Mutating a minibinder against a CENP-V/GFA domain-containing protein

The target was a CENP-V/GFA domain-containing protein from Sordariomycetes.

Target sequence: MSTSTVTETETPQPKPGDSIVWRFNDDPMPKVPQTGGCRCGTVRFHIQHEVLTKQPGFHIPVKMCNCSICGRNGYLMIFPERDEIEWISGKDTLSEYRFATEKNAHKFCGRCGSSVLMDPEGTWKSWAGDVVGLNVRMLDDWDFEDLHLHKKNRKDCDPSKYATQIKAE

Starting minibinder: QKKLSLEEQKKEALKQFIEKIEEVFSESKERVELMKLLAKKSVKKTKSVEELEKRFHKIARKTMLLTAEELKKIAEQERQ

Modelled complex:
């Protein structure tokens, strides 16, 4: 039985390579409520976001970066707007880690250690809006096989090298 | 004290966006050029500064995730 909130009109199946252009111009995929939280359940949230499951010709990309912090925290990132996240419980128990410029807060559950999000605290507003980097691993219904991973190789941007080399030039 | 017309506000918003993406994405000329192309097209189609800025942010969020292959393909399509 259909429970879709999308338009009932049949759409042609997008071709590979053309899907990003259609989504870029029209953004037709609906945002739907999804749930998530840390391993221990102390931190819980709801999010309004497009379904991450692969669709024929349309894929919401998930950033998989191998820089030091992303690799160690296991980040699989999407970038919702701040107001698309509703904190149900435990927001105030998130611990944070900062390094280098300290503009990005890497937030994790203080009880179980789950890496929940990276918060640029509005420093991206001028070009991306007021977004956060949400770790997809914290969603209740994610599946590795369903994600469209955009792998980013940032090994040469190791934070220790970056932090020690900021003034070296 | 001086008030800008709508067209002047849109032009200033575009300028500020371009300056910022050139700073943020300085390591990828292809990404910046695609963002600029799409942003300029949005100015022509958009009647309010608020909606224009939302379109700029959407362009940046989507374009920052594209692979090099996707950047080339989309840029070729948009130039036609």

All structures and binding changes described here were computed, and none was measured in the lab.

Round 1 tried L38E in the binder's second helix, where the leucine lay against target F24. The mutation was predicted to weaken binding, and the starting design remained the incumbent. The glutamate still touched F24, but the binder shifted, probably because a carboxylate is a poor partner for a greasy aromatic ring.

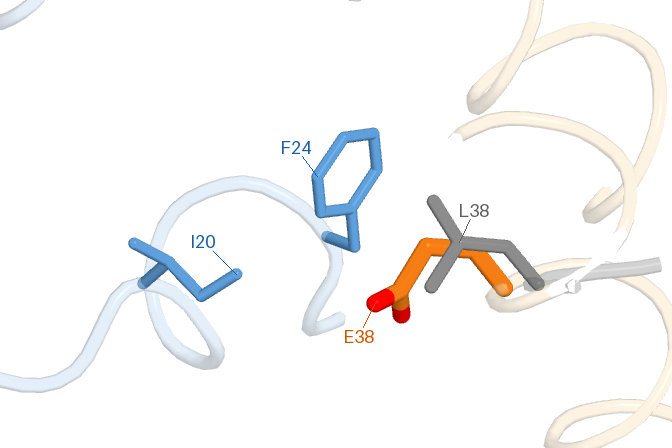
L38E beside target I20 and F24, with the old side chain in gray, the new one in orange and target residues in blue. These views use one predicted model apiece and draw its polar contacts as dashes; the text counts only contacts that most of the models share.

Round 2 combined L65Y, T67D and Q77K. Binder L65, in the third helix, rested on target P61, K63 and F79, while T67 and Q77 only grazed the target. The variant ranked about level and was not kept. The tyrosine hydrogen-bonded to the backbone of target P61 and extended to H150 and K152, D67 made no lasting contact, and K77 met target S19. The site apparently had room for a ring, though the added contacts brought no net gain.

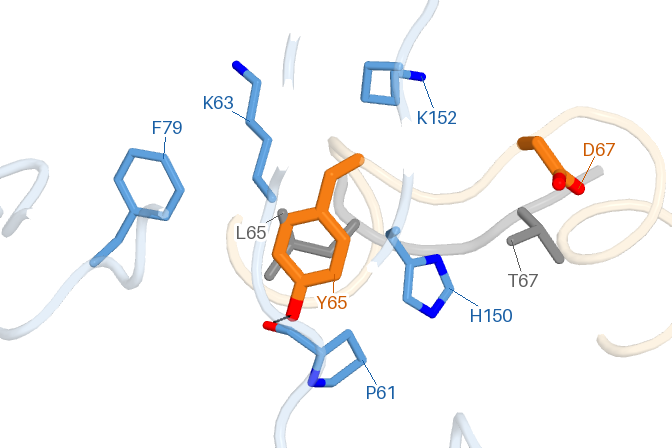
L65Y and T67D with target P61, K63, F79, H150 and K152.

Round 3 made K20E, H57N and K62R. Binder K20 leaned on target W127, H57 covered target W127 to G129 and hydrogen-bonded to the K125 backbone, and K62 touched target F24 and bonded to the R23 backbone. This was a poorer predicted binder. E20 gained a hydrogen bond to target S126, but both backbone bonds disappeared and N57 no longer reached W127. Those losses may have outweighed the gain, though no single mutation could be blamed.

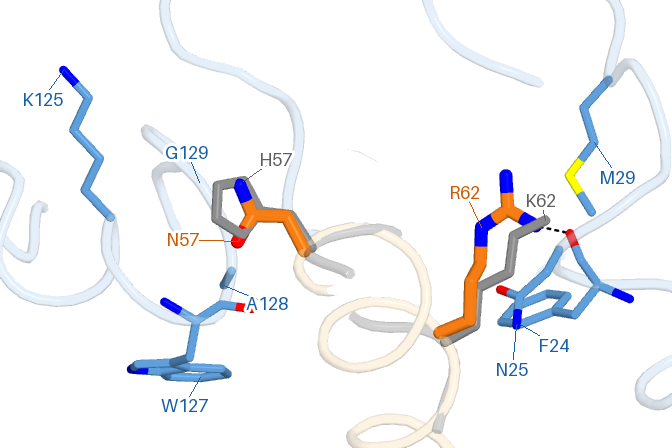
H57N and K62R with target F24, K125, W127, A128 and G129.

Round 4 placed E70K and K73S in the fourth helix. E70 brushed target H148 and H150, and K73 had no persistent partner. The pair ranked worse than the incumbent. Neither new residue held a contact, so the interface offered little explanation.

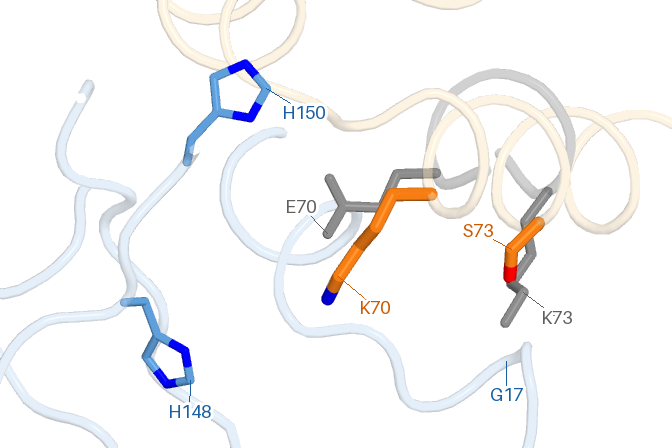
E70K and K73S near target H148 and H150.

Round 5 paired K20V with K58R, replacing the lysines that lay on target W127 and formed a salt bridge with target D27, respectively. Together they were predicted to boost binding, and the variant became the incumbent. V20 sat on target S126 and W127, while R58 hydrogen-bonded to the backbone of target D26 and lay against P28. As the binder resettled, its S42, K45 and R55 also engaged target D26 and D27. A fuller polar network around this acidic loop was a plausible source of the gain.

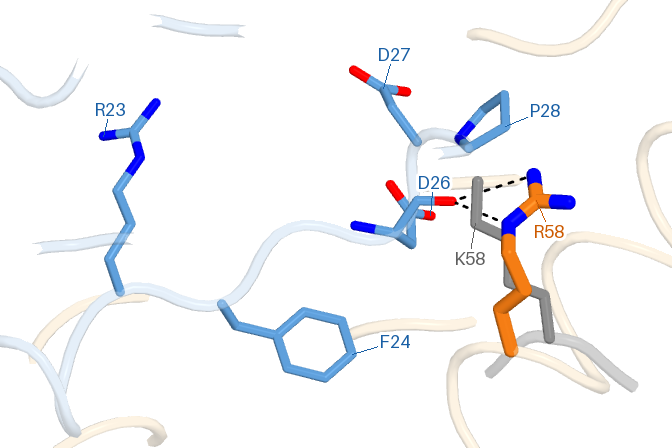
K58R with target F24, D26, D27 and P28.

Round 6 tested I21M and R55L. Binder I21 skimmed target W127, and R55 formed salt bridges with target D26 and D27. Predicted binding fell sharply. M21 settled against W127, but L55 could not pair with the aspartates, and binder S42, R58 and K62 lost their hydrogen bonds to the same loop. R55 may have been anchoring that network.

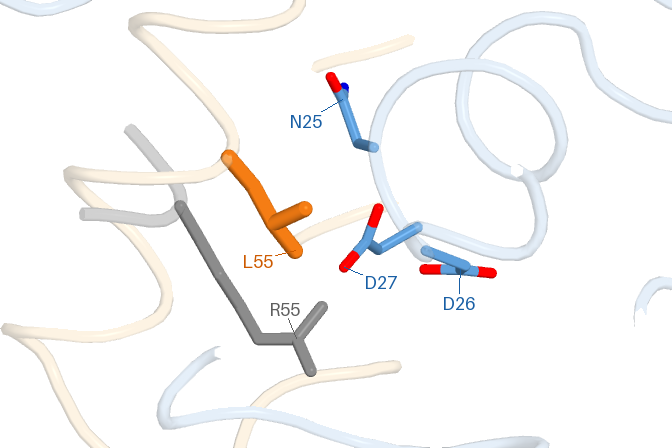
R55L with target N25, D26 and D27.

Round 7 made T67K at a binder loop position with no stable target contact. Predicted binding was essentially unchanged, and the threonine stayed. The lysine only grazed target K151, suggesting a position at the fringe of the interface.

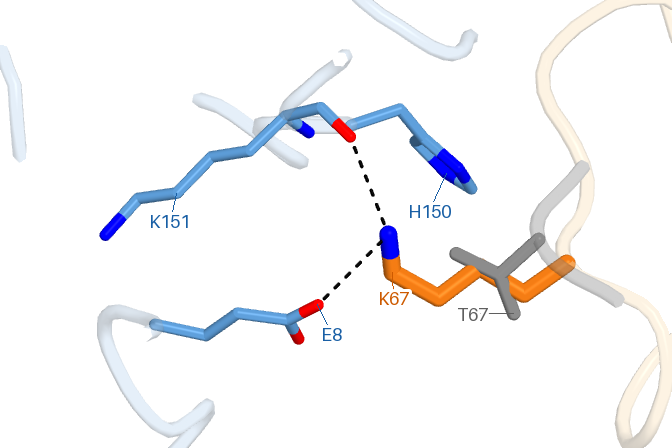
T67K near target H150 and K151.

Round 8 introduced R61L and L65W. Binder R61 formed a salt bridge with target E81, bonded to the A128 backbone and lay on A128 and V131, while L65 touched target P61 and K63. The result ranked alongside the incumbent and did not replace it. L61 gave up the polar bonds but nestled among target F79, A128 and V131, and W65 lay on target K63, with a backbone hydrogen bond to K152. These new contacts may have offset the lost salt bridge.

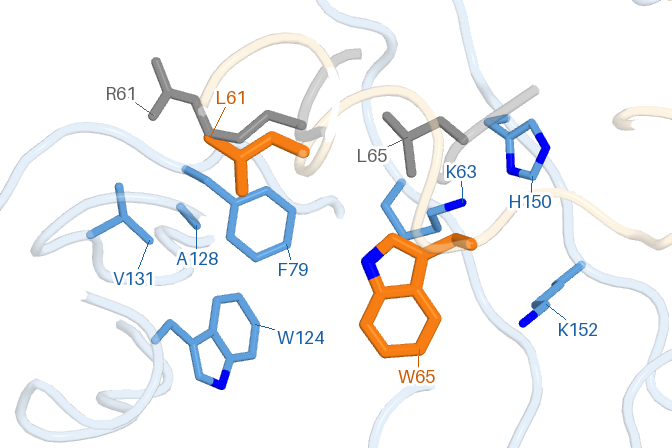
R61L and L65W with target K63, F79, A128, V131 and K152.

Round 9 combined K45I, R58K and R61F. Binder K45 and R58 both held target D26, and R61 paired with target E81. The variant ranked far worse. I45 hardly reached the target, K58 had no steady partner, and F61 lay on target F79 and W127. Binder S42 and R55 also let go of the acidic loop, so the likely cause was losing several polar anchors at once.

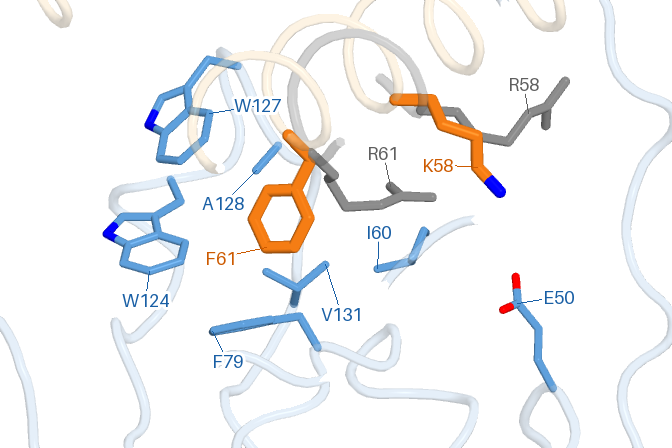
R61F and R58K with target E50, F79, W127 and A128.

Round 10 tried F17Y, S42A and Q77I. Binder F17 brushed target W127, S42 hydrogen-bonded to target D26, and Q77 had no regular contact. No clear change in binding was predicted, so the incumbent stood. Y17 lay on W127 and bonded to its backbone, A42 lost the bond to D26, and I77 skimmed target W22. Either the effects cancelled or each mattered little.

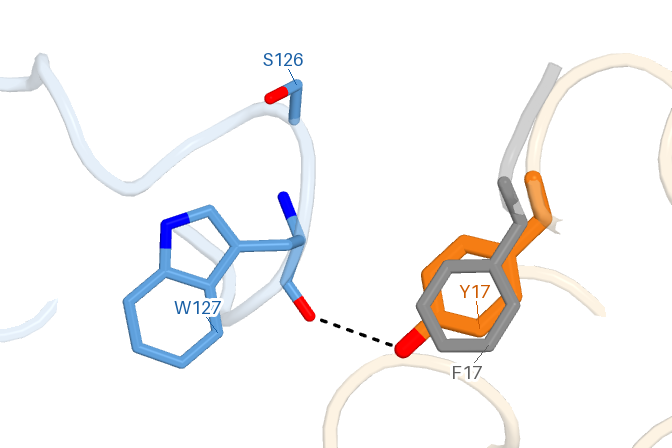
F17Y with target S126 and W127.

Round 11 made A60G, K62L and L65V in the third helix. Binder A60 touched target W127, K62 lay on target F24 and bonded to the N25 backbone, and L65 rested on target P61 and K63. This was a better predicted binder, and all three mutations were carried forward. G60 made little contact with W127, L62 met target P61, and V65 added target H150 to its partners. The binder shifted, and its R58 traded the D26 backbone bond for a salt bridge with target E50. The helix may have seated better, but the contributions could not be separated.

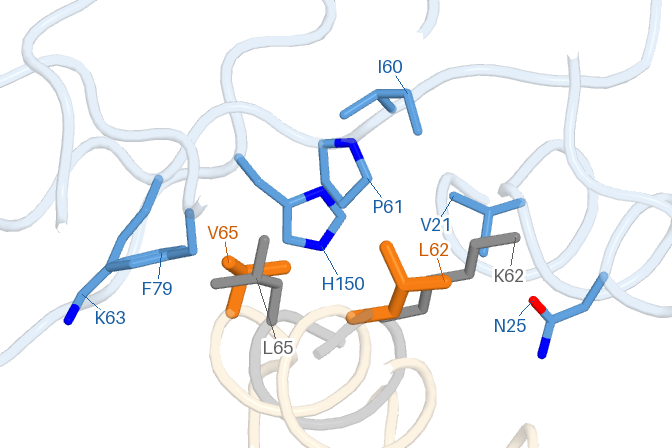
L65V and K62L with target N25, P61, K63 and H150.

Round 12 tested H57L alone. The binder's histidine had covered target W127, A128 and G129 and bonded to the K125 backbone. The mutation was predicted to strengthen binding and gave a new incumbent. Leucine kept the packing without the hydrogen bond, suggesting that nonpolar coverage mattered more here. Elsewhere, binder R58 bonded to the backbone of target D26 and D27, and K45 gained a salt bridge with D27.

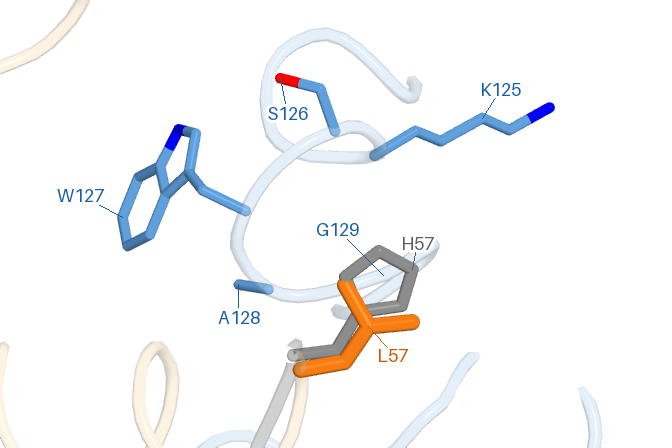
H57L with target K125, W127, A128 and G129.

Round 13 made R61M, replacing the arginine that held target E81, A128 and V131. It was predicted to diminish binding greatly. Methionine lay only on target F79, and the shifted binder lost its salt bridges to target D27. Arginine probably helped fix the helix in place. The leucine tolerated in round 8 had also lacked a charge, but it kept A128 and V131 and came with L65W in an earlier incumbent.

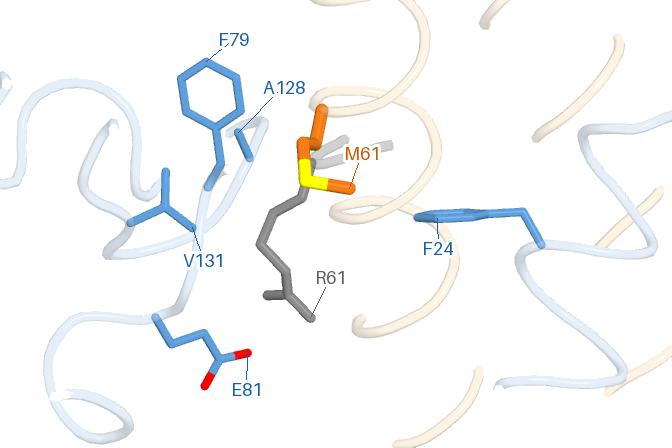
R61M with target F79, E81, A128 and V131.

Round 14 paired L57G with L62A. Binder L57 covered target W127 to G129, and L62 touched target F24, D26 and P61. The outcome was a much poorer predicted binder. G57 scarcely met its loop, A62 retained only F24, and the salt bridges to target D27 were lost as the binder moved. Lost nonpolar bulk was a likely cause, and glycine may also have loosened the helix.

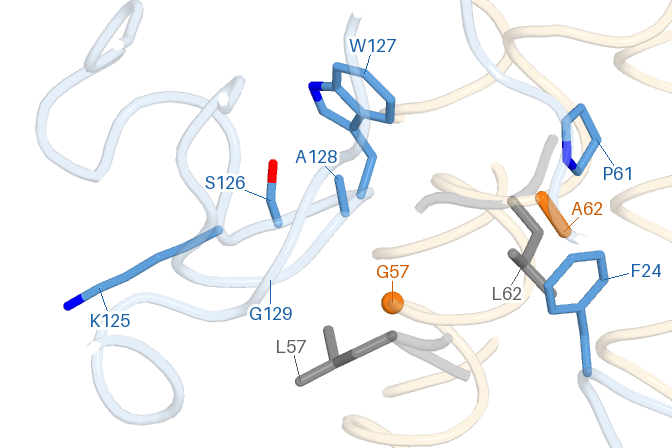
L57G and L62A with target F24, P61, W127, A128 and G129.

Round 15 tried L57V, shortening the binder side chain that lay across target W127, A128 and G129. It ranked far below the incumbent. Valine kept A128 and G129 but missed W127, as asparagine had in round 3, and the binder shifted. Hydrophobicity alone seemed insufficient without the length to reach the tryptophan.

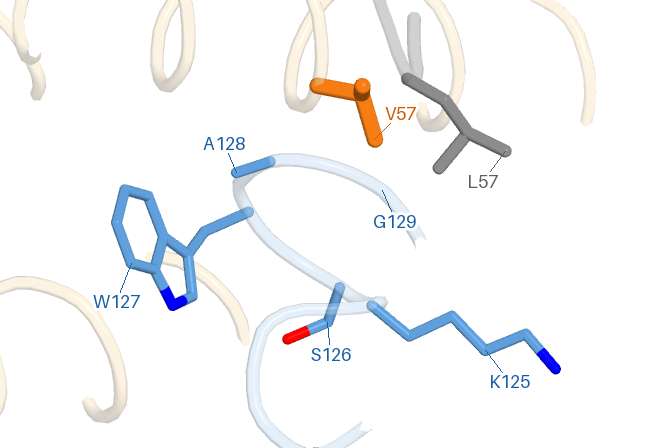
L57V with target W127, A128 and G129.

Round 16 combined F17D, R58K and T63N. Binder F17 grazed target S126 and W127, R58 held target E50, P28 and the D26 and D27 backbone, and T63 lay on target F24. The set was predicted to weaken binding severely. D17 had no lasting contact, N63 left F24, and K58 turned to the backbone of target R23 and F24, while the salt bridges to D27 vanished. Lysine may have been unable to match arginine's branched hydrogen bonding, although R58K was never tested alone.

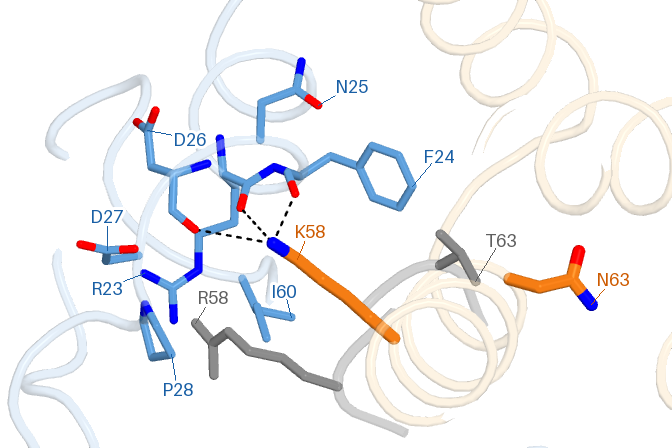
R58K and T63N with target R23, F24, D26, D27 and P28.

The best design was the incumbent from round 12, carrying K20V, L57L's parent change H57L, K58R, A60G, K62L and L65V. It ranked far better than the start, and its interface was predicted with confidence.

Final sequence: QKKLSLEEQKKEALKQFIEVIEEVFSESKERVELMKLLAKKSVKKTKSVEELEKRFLRIGRLTMVLTAEELKKIAEQERQ

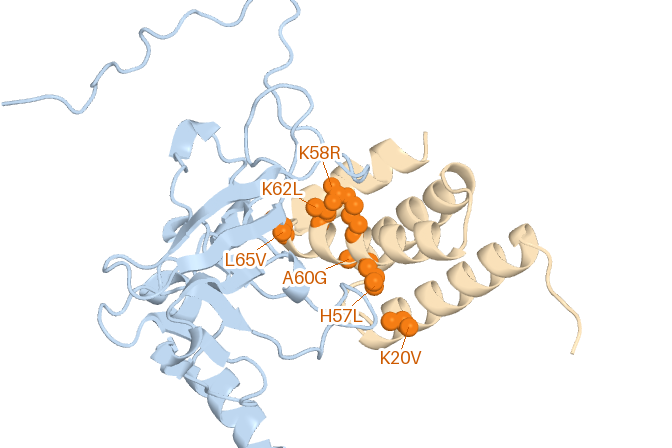
The final complex, with the target in pale blue, the binder in pale orange and side chains that differ from the start as orange spheres.

Overall, the predictions favored nonpolar cover for target W127 and F24, flanked by positive charges facing the target's acidic residues. Binder position 57 did best with leucine, long enough to reach W127, which binder V24 and F25 also touched. Leucines at binder positions 38 and 62 covered target F24. Binder K45, R55 and R58 held the target's D26 and D27 loop, with R58 also reaching E50, and binder R61 tied target E81 to A128. Binder position 65 accepted small or aromatic side chains, and position 67 seemed to matter little.

The predictions argued against a glutamate at binder position 38, a short side chain at 57 and methionine at 61. Variants that removed charges facing the acidic loop or returned R58 to lysine also ranked far worse, though always alongside other mutations.